Side-chain swaps in a minibinder against a SAF domain-containing protein

The target was a SAF domain-containing protein: MTLTSLLPSLRSSIPDPFVIDRWPEWTHPTTTDVIVSGVSLLRLVDLCDTPCVHIAAAVVPGTHGRPSDIEQSSVIVARVVETPRSGALVLDADISWVQAHTAEARLIGRASTRHSVPFALGDGTPLTLPEDITVGDLIAIPCRGAVCRRQLRAERAS

The starting minibinder had the sequence: FPRGVRAYVWQEGDLLLVRLIIDRRSAATRNAAVREARRQMRPVGLPFPFSIDDPGDRVLPRNARRLR

Here is the predicted structure of the unmutated complex.
């Protein structure tokens, strides 16, 4: 019997910690999802496909989650479409145009027991995600501001 | 709503979806439209997911209701 067999089970029942000030109002992570203002991001993906965006009030820093009356925050959900080499990652969203909190990016849709490692997007932007990330995985990324879904399309960059 | 913004709401299962149709594509107008949508949806009791799209087909569900 190894500790590894016990740790995976325990980890799947405890969500990873997150920095509440980087996420929109009323954000609550689970082991496989993030609930933002009462909305399951996995449910949003089911309804709208990826890439998708949920916009809510920004959190006023240092207030333990008080919603701003004037500032917005967004969460992008993107799907991994390619892992071209070790340590590289391609998403179905172009986040180079948004003020993403990339240190807060997290896997949703499944729980992983692997430790997180840095990945690089095509423009060099780092994301820290579990080492077992693979094609088809969903990544939730909080951002500053009200992001329009059209801003995320790679075709717009061309 | 700000000038040049139309807003619609409909329900998908247990979610309310808000679509903002914005004739002017400025960040200030988008932020003001989002703030007004949040203000009107607050009496429903939960914040709502919404996407600010430039809808290519401009199709809305038959049950979509306009927010004033």
């Amino acid at each position: 019997m190894t500790l590894t067999s016990l740790l995976p089970s325990l980890r799947s029942s405890i969500p990873d910690p997150f920095v509440i000030d980087r996420w929109p109002e009323w954000t609550h992570p689970t082991t496989t999802d993030v609930i933002v203002s009462g909305v399951s991001l996995l449910r949003l993906v089911d309804l709208c496909d990826t890439p998708c965006v949920h916009i809510a009030a920004a959190v006023v820093p240092g207030t333990h989650g008080r919603p701003s009356d004037i500032e917005q925050s967004s969460v992008i959900v993107a799907r991994v479409v390619e892992t071209p080499r070790s340590g590289a990652l391609v998403l179905d969203a172009d986040i180079s145009w948004v003020q993403a909190h990339t240190a807060e990016a997290r896997l949703i849709g499944r729980a992983s027991t692997r430790h997180s490692v840095p990945f690089a997007l095509g423009d060099g932007t780092p994301l820290t995600l579990p080492e077992d990330i693979t094609v088809g995985d969903l990544i939730a990324i909080p951002c500053r501001g009200a992001v329009c879904r059209r801003q995320l399309r790679a075709e717009r960059a061309s | 709503f700000p000038r040049g913004v139309r807003a619609y709401v409909w329900q998908e299962g247990d979610l309310l979806l808000v679509r903002l149709i914005i004739d002017r594509r400025s960040a200030a107008t988008r932020n003001a439209a989002v703030r007004e949508a949040r203000r009107q949806m607050r009496p429903v009791g939960l914040p709502f997911p919404f996407s600010i799209d430039d809808p290519g087909d401009r199709v809305l569900p038959r049950n979509a209701r306009r927010l004033r």

All structures and changes in binding were computed, and none was checked by measurement.

The first design introduced I52D into the third strand of the starting binder, where isoleucine lay against target I55. In silico, affinity fell far below that of the reference, meaning the best design so far. The variant could not be placed reliably, probably because a carboxylate is costly to bury against a hydrophobic side chain.

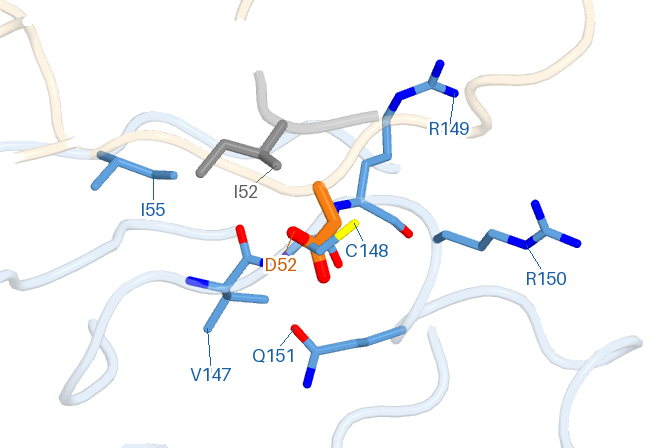
I52D laid onto the earlier pose near target I55, C148 and R149, with the old side chain gray, the new one orange and target residues blue. Only one of the repeated predictions is pictured each time, with dashes for its possible hydrogen bonds; some don't hold up in repeat predictions, and the text doesn't count them.

The swap E12N replaced a first-strand glutamate that touched target L47. According to the prediction, the variant bound much like the reference. Asparagine still reached L47, suggesting that this contact did not need a charge.

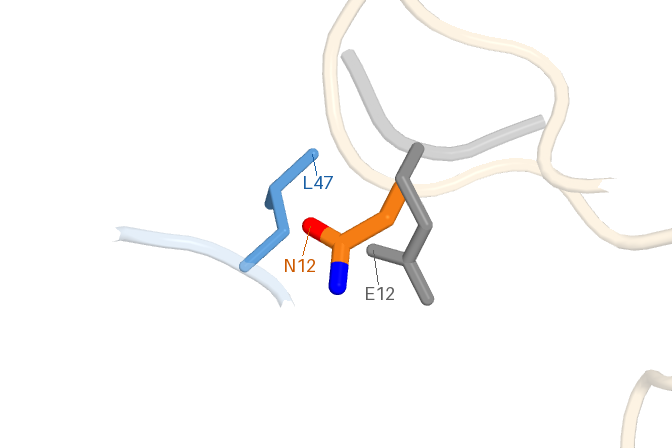
E12N beside target L47.

D14Y altered a loop aspartate that formed a salt bridge with target R43. The modelled variant seemed to bind about as strongly as the reference. Tyrosine found no lasting partner, so the bridge was apparently dispensable.

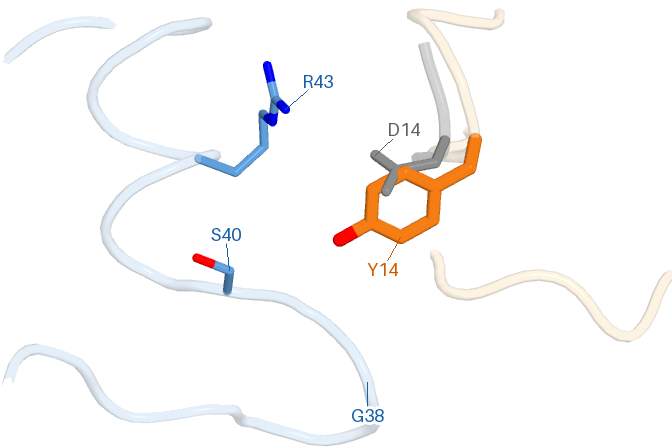
D14Y near target G38, S40 and R43.

In the second strand, L15F enlarged a side chain resting on target V39 and R43. Computed affinity was essentially unaltered. Phenylalanine kept these contacts and added target L47, but the salt bridge from binder D14 was lost, and the extra bulk brought no evident benefit.

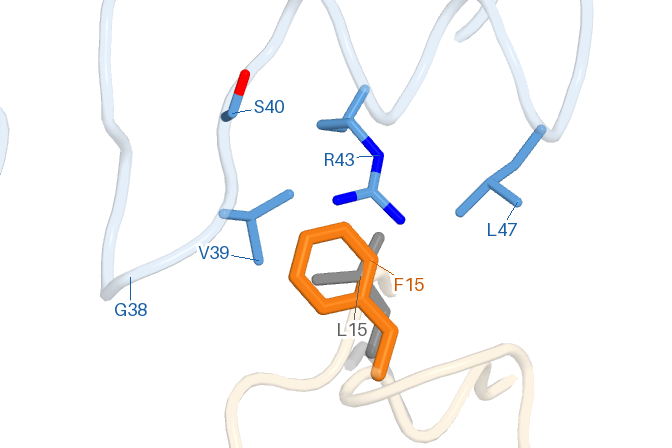
L15F with target V39, R43 and L47.

R38V shortened a helix residue that touched target A57 and hydrogen-bonded to the backbone of target S68. The variant was predicted to bind worse than the reference. No dependable binding mode emerged, and valine may have been too short to reach these partners.

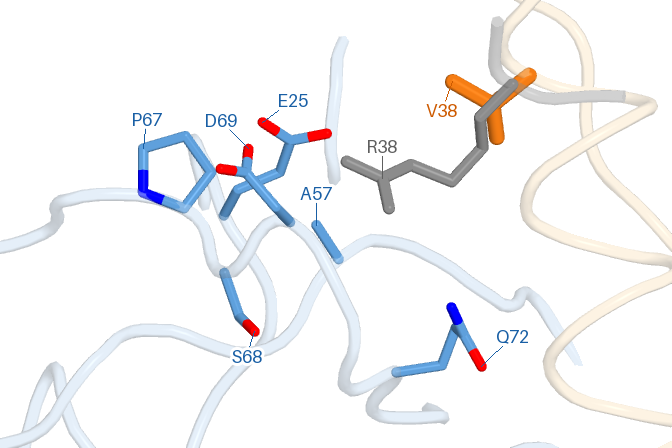
R38V near target A57, S68 and Q72.

F50E changed a third-strand phenylalanine that only grazed target V53, H54 and I55. In the model, the variant seemed to bind far less strongly than the reference. Its position on the target was uncertain, but a charge probably suited the surface around target I55 poorly.

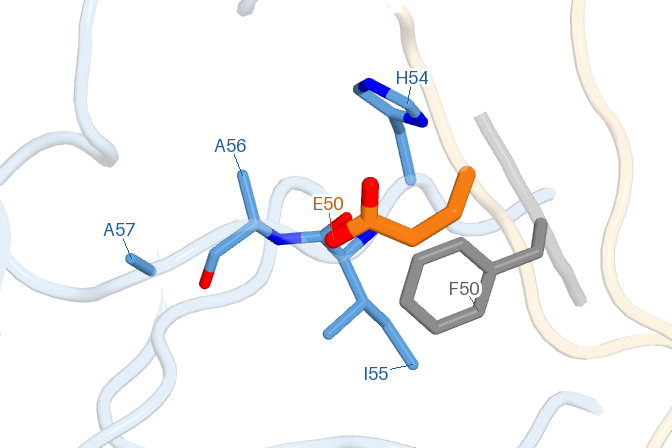
F50E beside target H54, I55 and A56.

R35V replaced a helix arginine that leaned on target I70 and hydrogen-bonded to its backbone. In silico, the swap left affinity about the same. Valine merely brushed that loop, while binder N31 gained hydrogen bonds to target Q72 and the I70 backbone, perhaps compensating.

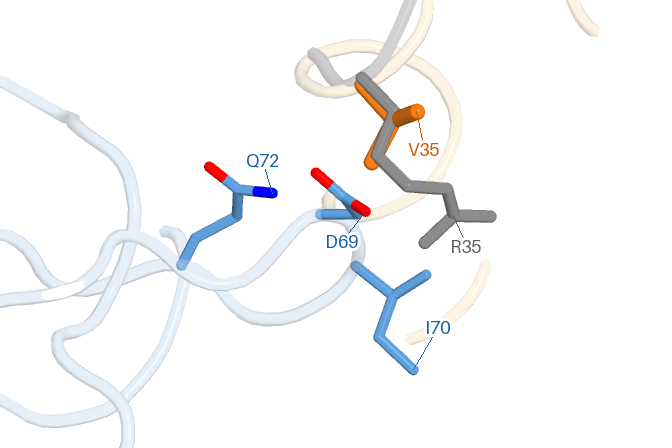
R35V near target D69, I70 and Q72.

P49K placed lysine in the third strand, where proline contacted target V39. The prediction had this variant binding far worse than the reference. It gave no trustworthy complex, plausibly because a long, charged side chain fitted badly among target V39 and L44.

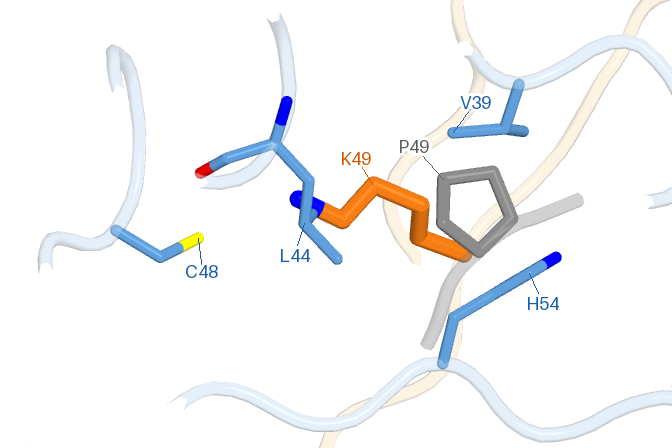
P49K laid onto the earlier pose, with target V39, L44 and H54.

P47Y exchanged a loop proline that lightly touched target S37 and V39. The modelled variant seemed to bind far more strongly and replaced the starting binder as the reference. Tyrosine lay against target W26, S37 and G38, and its ring presumably covered surface that proline could not. Elsewhere, binder D57 took over from D53 in pairing with target R149, and binder R38 changed partners.

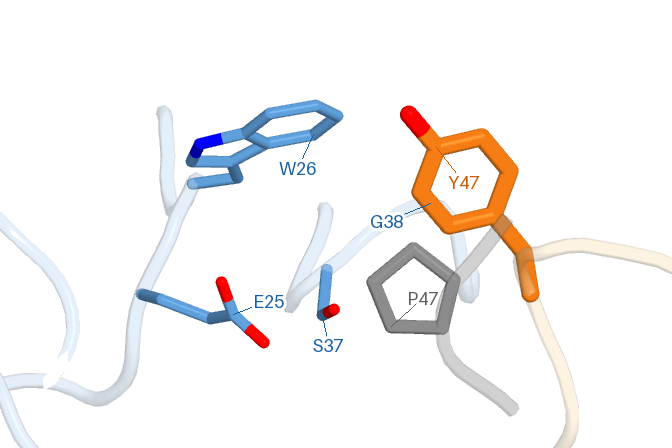
P47Y with target W26, S37 and G38.

The next design combined R38K and D57W. The arginine had touched target A56 and hydrogen-bonded to target Q72, while the loop aspartate paired with target R149. Together, the swaps sharply lowered computed affinity. No reliable arrangement was found, and the cost of shortening the basic side chain could not be separated from that of replacing the aspartate.

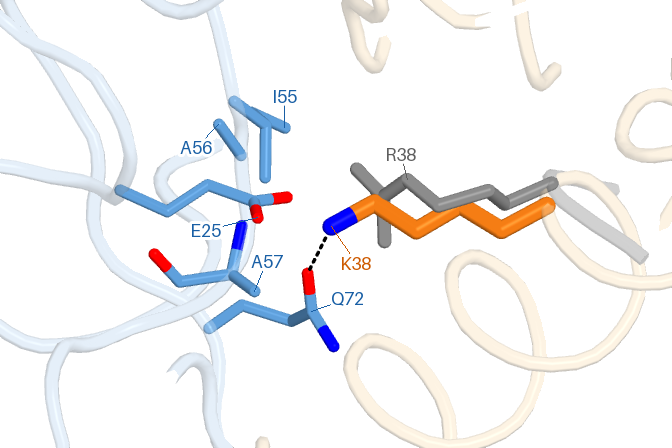
R38K near target A56, A57 and Q72.

F50I altered a residue whose side chain now rested on target I55 and whose backbone hydrogen-bonded to target H54 and the I55 backbone. According to the prediction, the variant bound far better, and it became the reference. Isoleucine kept the hydrogen bonds but lost the side-chain contact, while binder L17, R30 and R38 gained contacts with target L47, C148 and A57, respectively. Being β-branched and nonpolar, it may have steadied the strand pairing without the burial penalty of glutamate.

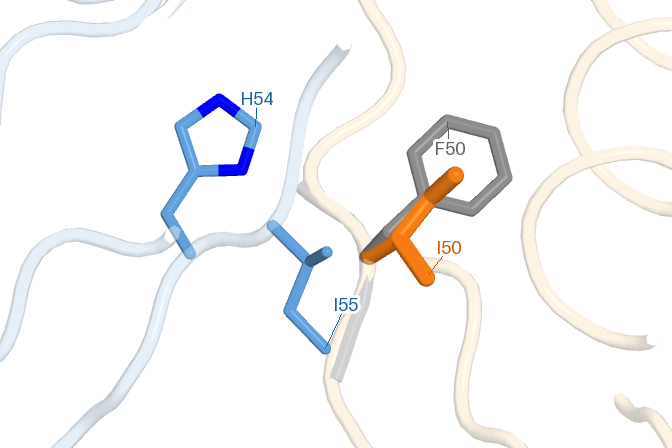
F50I beside target H54 and I55.

R38K was then paired with I50Q. The arginine had contacted target A57 and Q72, and the isoleucine backbone had bonded to target H54 and I55. In the model, binding seemed far weaker than for the reference, and no credible pose emerged. A polar residue at position 50 may again have been unfavorable, but R38K was now common to two poorly ranked designs, so neither swap could be blamed alone.

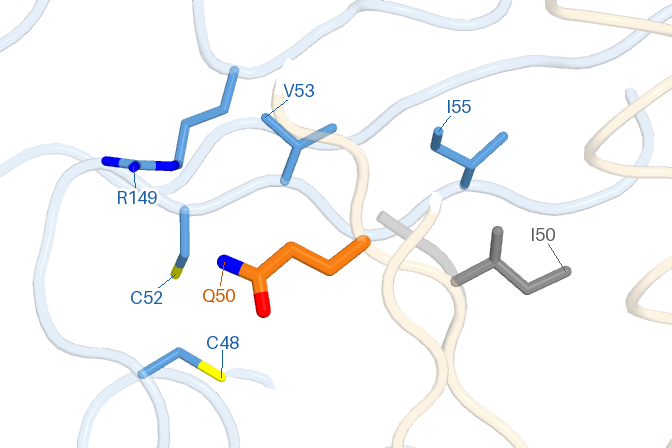
I50Q near target V53, I55 and R149.

Another design joined P49A with D54M. The proline had touched target V39, L44 and H54, and the loop aspartate had formed salt bridges with target R150 and R153. In silico, the pair raised affinity, and both swaps entered the reference. Alanine preserved the proline's contacts, methionine lay along R150 without the bridges, and binder D57 gained a salt bridge to R150. Alanine may have relaxed the strand while staying small, or methionine may have suited the arginine's aliphatic stem, but neither was tested alone.

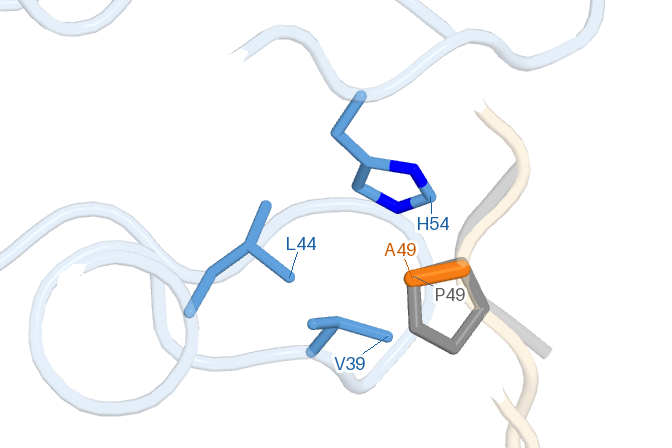
P49A with target V39, L44 and H54.

R68N changed the binder's C-terminal residue, which had no persistent target contact. Predicted binding was about that of the reference. Asparagine also made no lasting contact, as expected away from the interface.

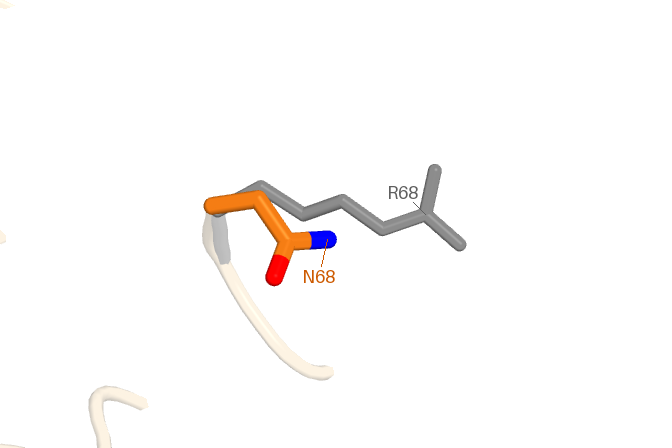
R68N, with no target residue close enough to be drawn.

V34A was combined with the reversion Y47P. The helix valine had contacted target I55 and Q72, and the tyrosine by now touched only target G38. The modelled variant seemed to bind about as strongly as the reference. Alanine retained Q72, proline retained G38, and binder I50 gained contact with I55. The tyrosine's diminished footprint might explain why it could be spared.

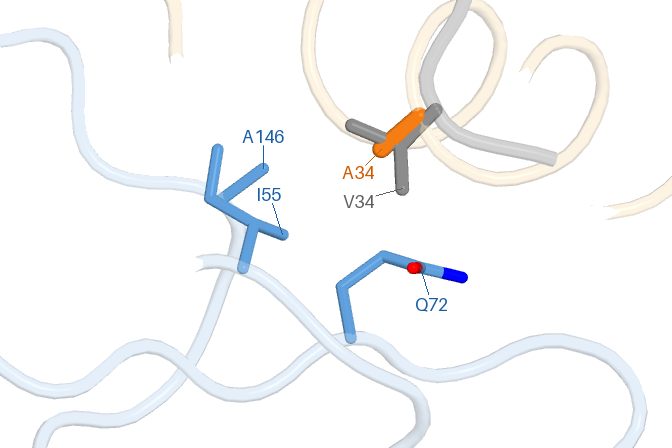
V34A, made alongside Y47P, near target I55, Q72 and A146.

R25L replaced a loop arginine that lacked a stable partner on the target. Computed affinity hardly moved. Leucine reached target C148 and Q151, but binder R35 and R38 each lost an interaction, with target I70 and Q72 respectively, possibly offsetting the gains.

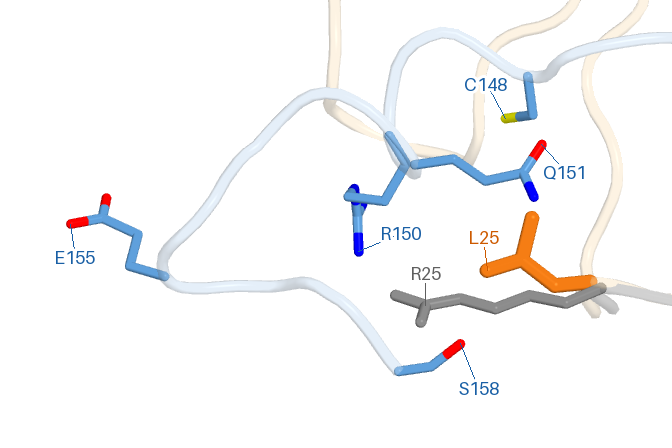
R25L near target C148, R150 and Q151.

V34A alone trimmed the valine lying against target I55 and Q72. According to the prediction, the variant bound no differently from the reference. Alanine again kept only Q72, and a new hydrogen bond from binder N31 to the backbone of target A146 may have compensated. This implied that Y47P had also been roughly neutral, despite the large predicted gain from tyrosine earlier.

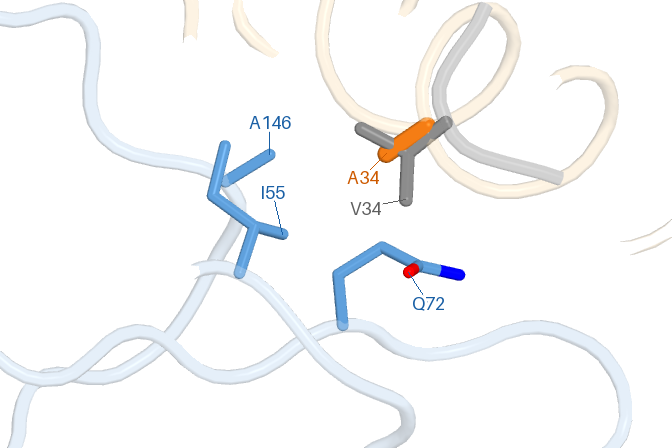
V34A near target I55, Q72 and A146.

The best design overall carried P47Y, P49A, F50I and D54M, and was predicted to bind far better than the start: FPRGVRAYVWQEGDLLLVRLIIDRRSAATRNAAVREARRQMRPVGLYFAISIDMPGDRVLPRNARRLR

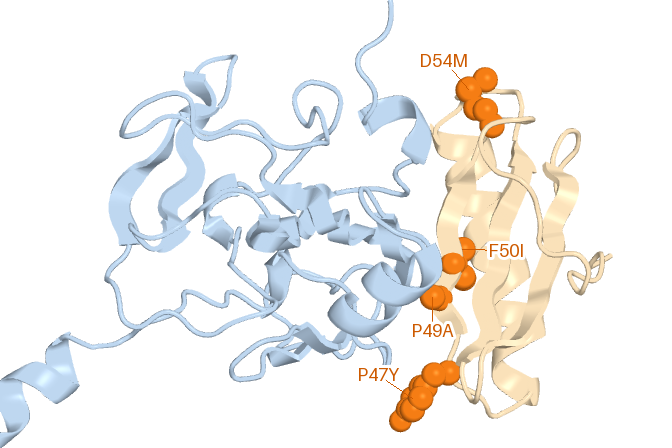
The final complex, with the target pale blue, the binder pale orange and side chains that differ from the start as orange spheres.

Taken together, the predictions favored a binder whose third strand paired with the target backbone at I55 and R149 and carried nonpolar side chains. These were a small residue at binder position 49, facing target V39, L44 and H54, isoleucine at 50, and isoleucine at 52, against target I55 and C148. Around this core, arginine was best retained at binder position 38 to reach target A57 and Q72. Binder D53 and D57 complemented target R149, R150 and R153, while methionine at 54 was supported only together with alanine at 49. Tyrosine at 47 helped greatly at first but later appeared dispensable, and binder positions 12, 14, 15, 25, 34, 35 and 68 tolerated the swaps tried. The predictions argued against valine at 38 and, most strongly, against the charges tried at 49, 50 and 52.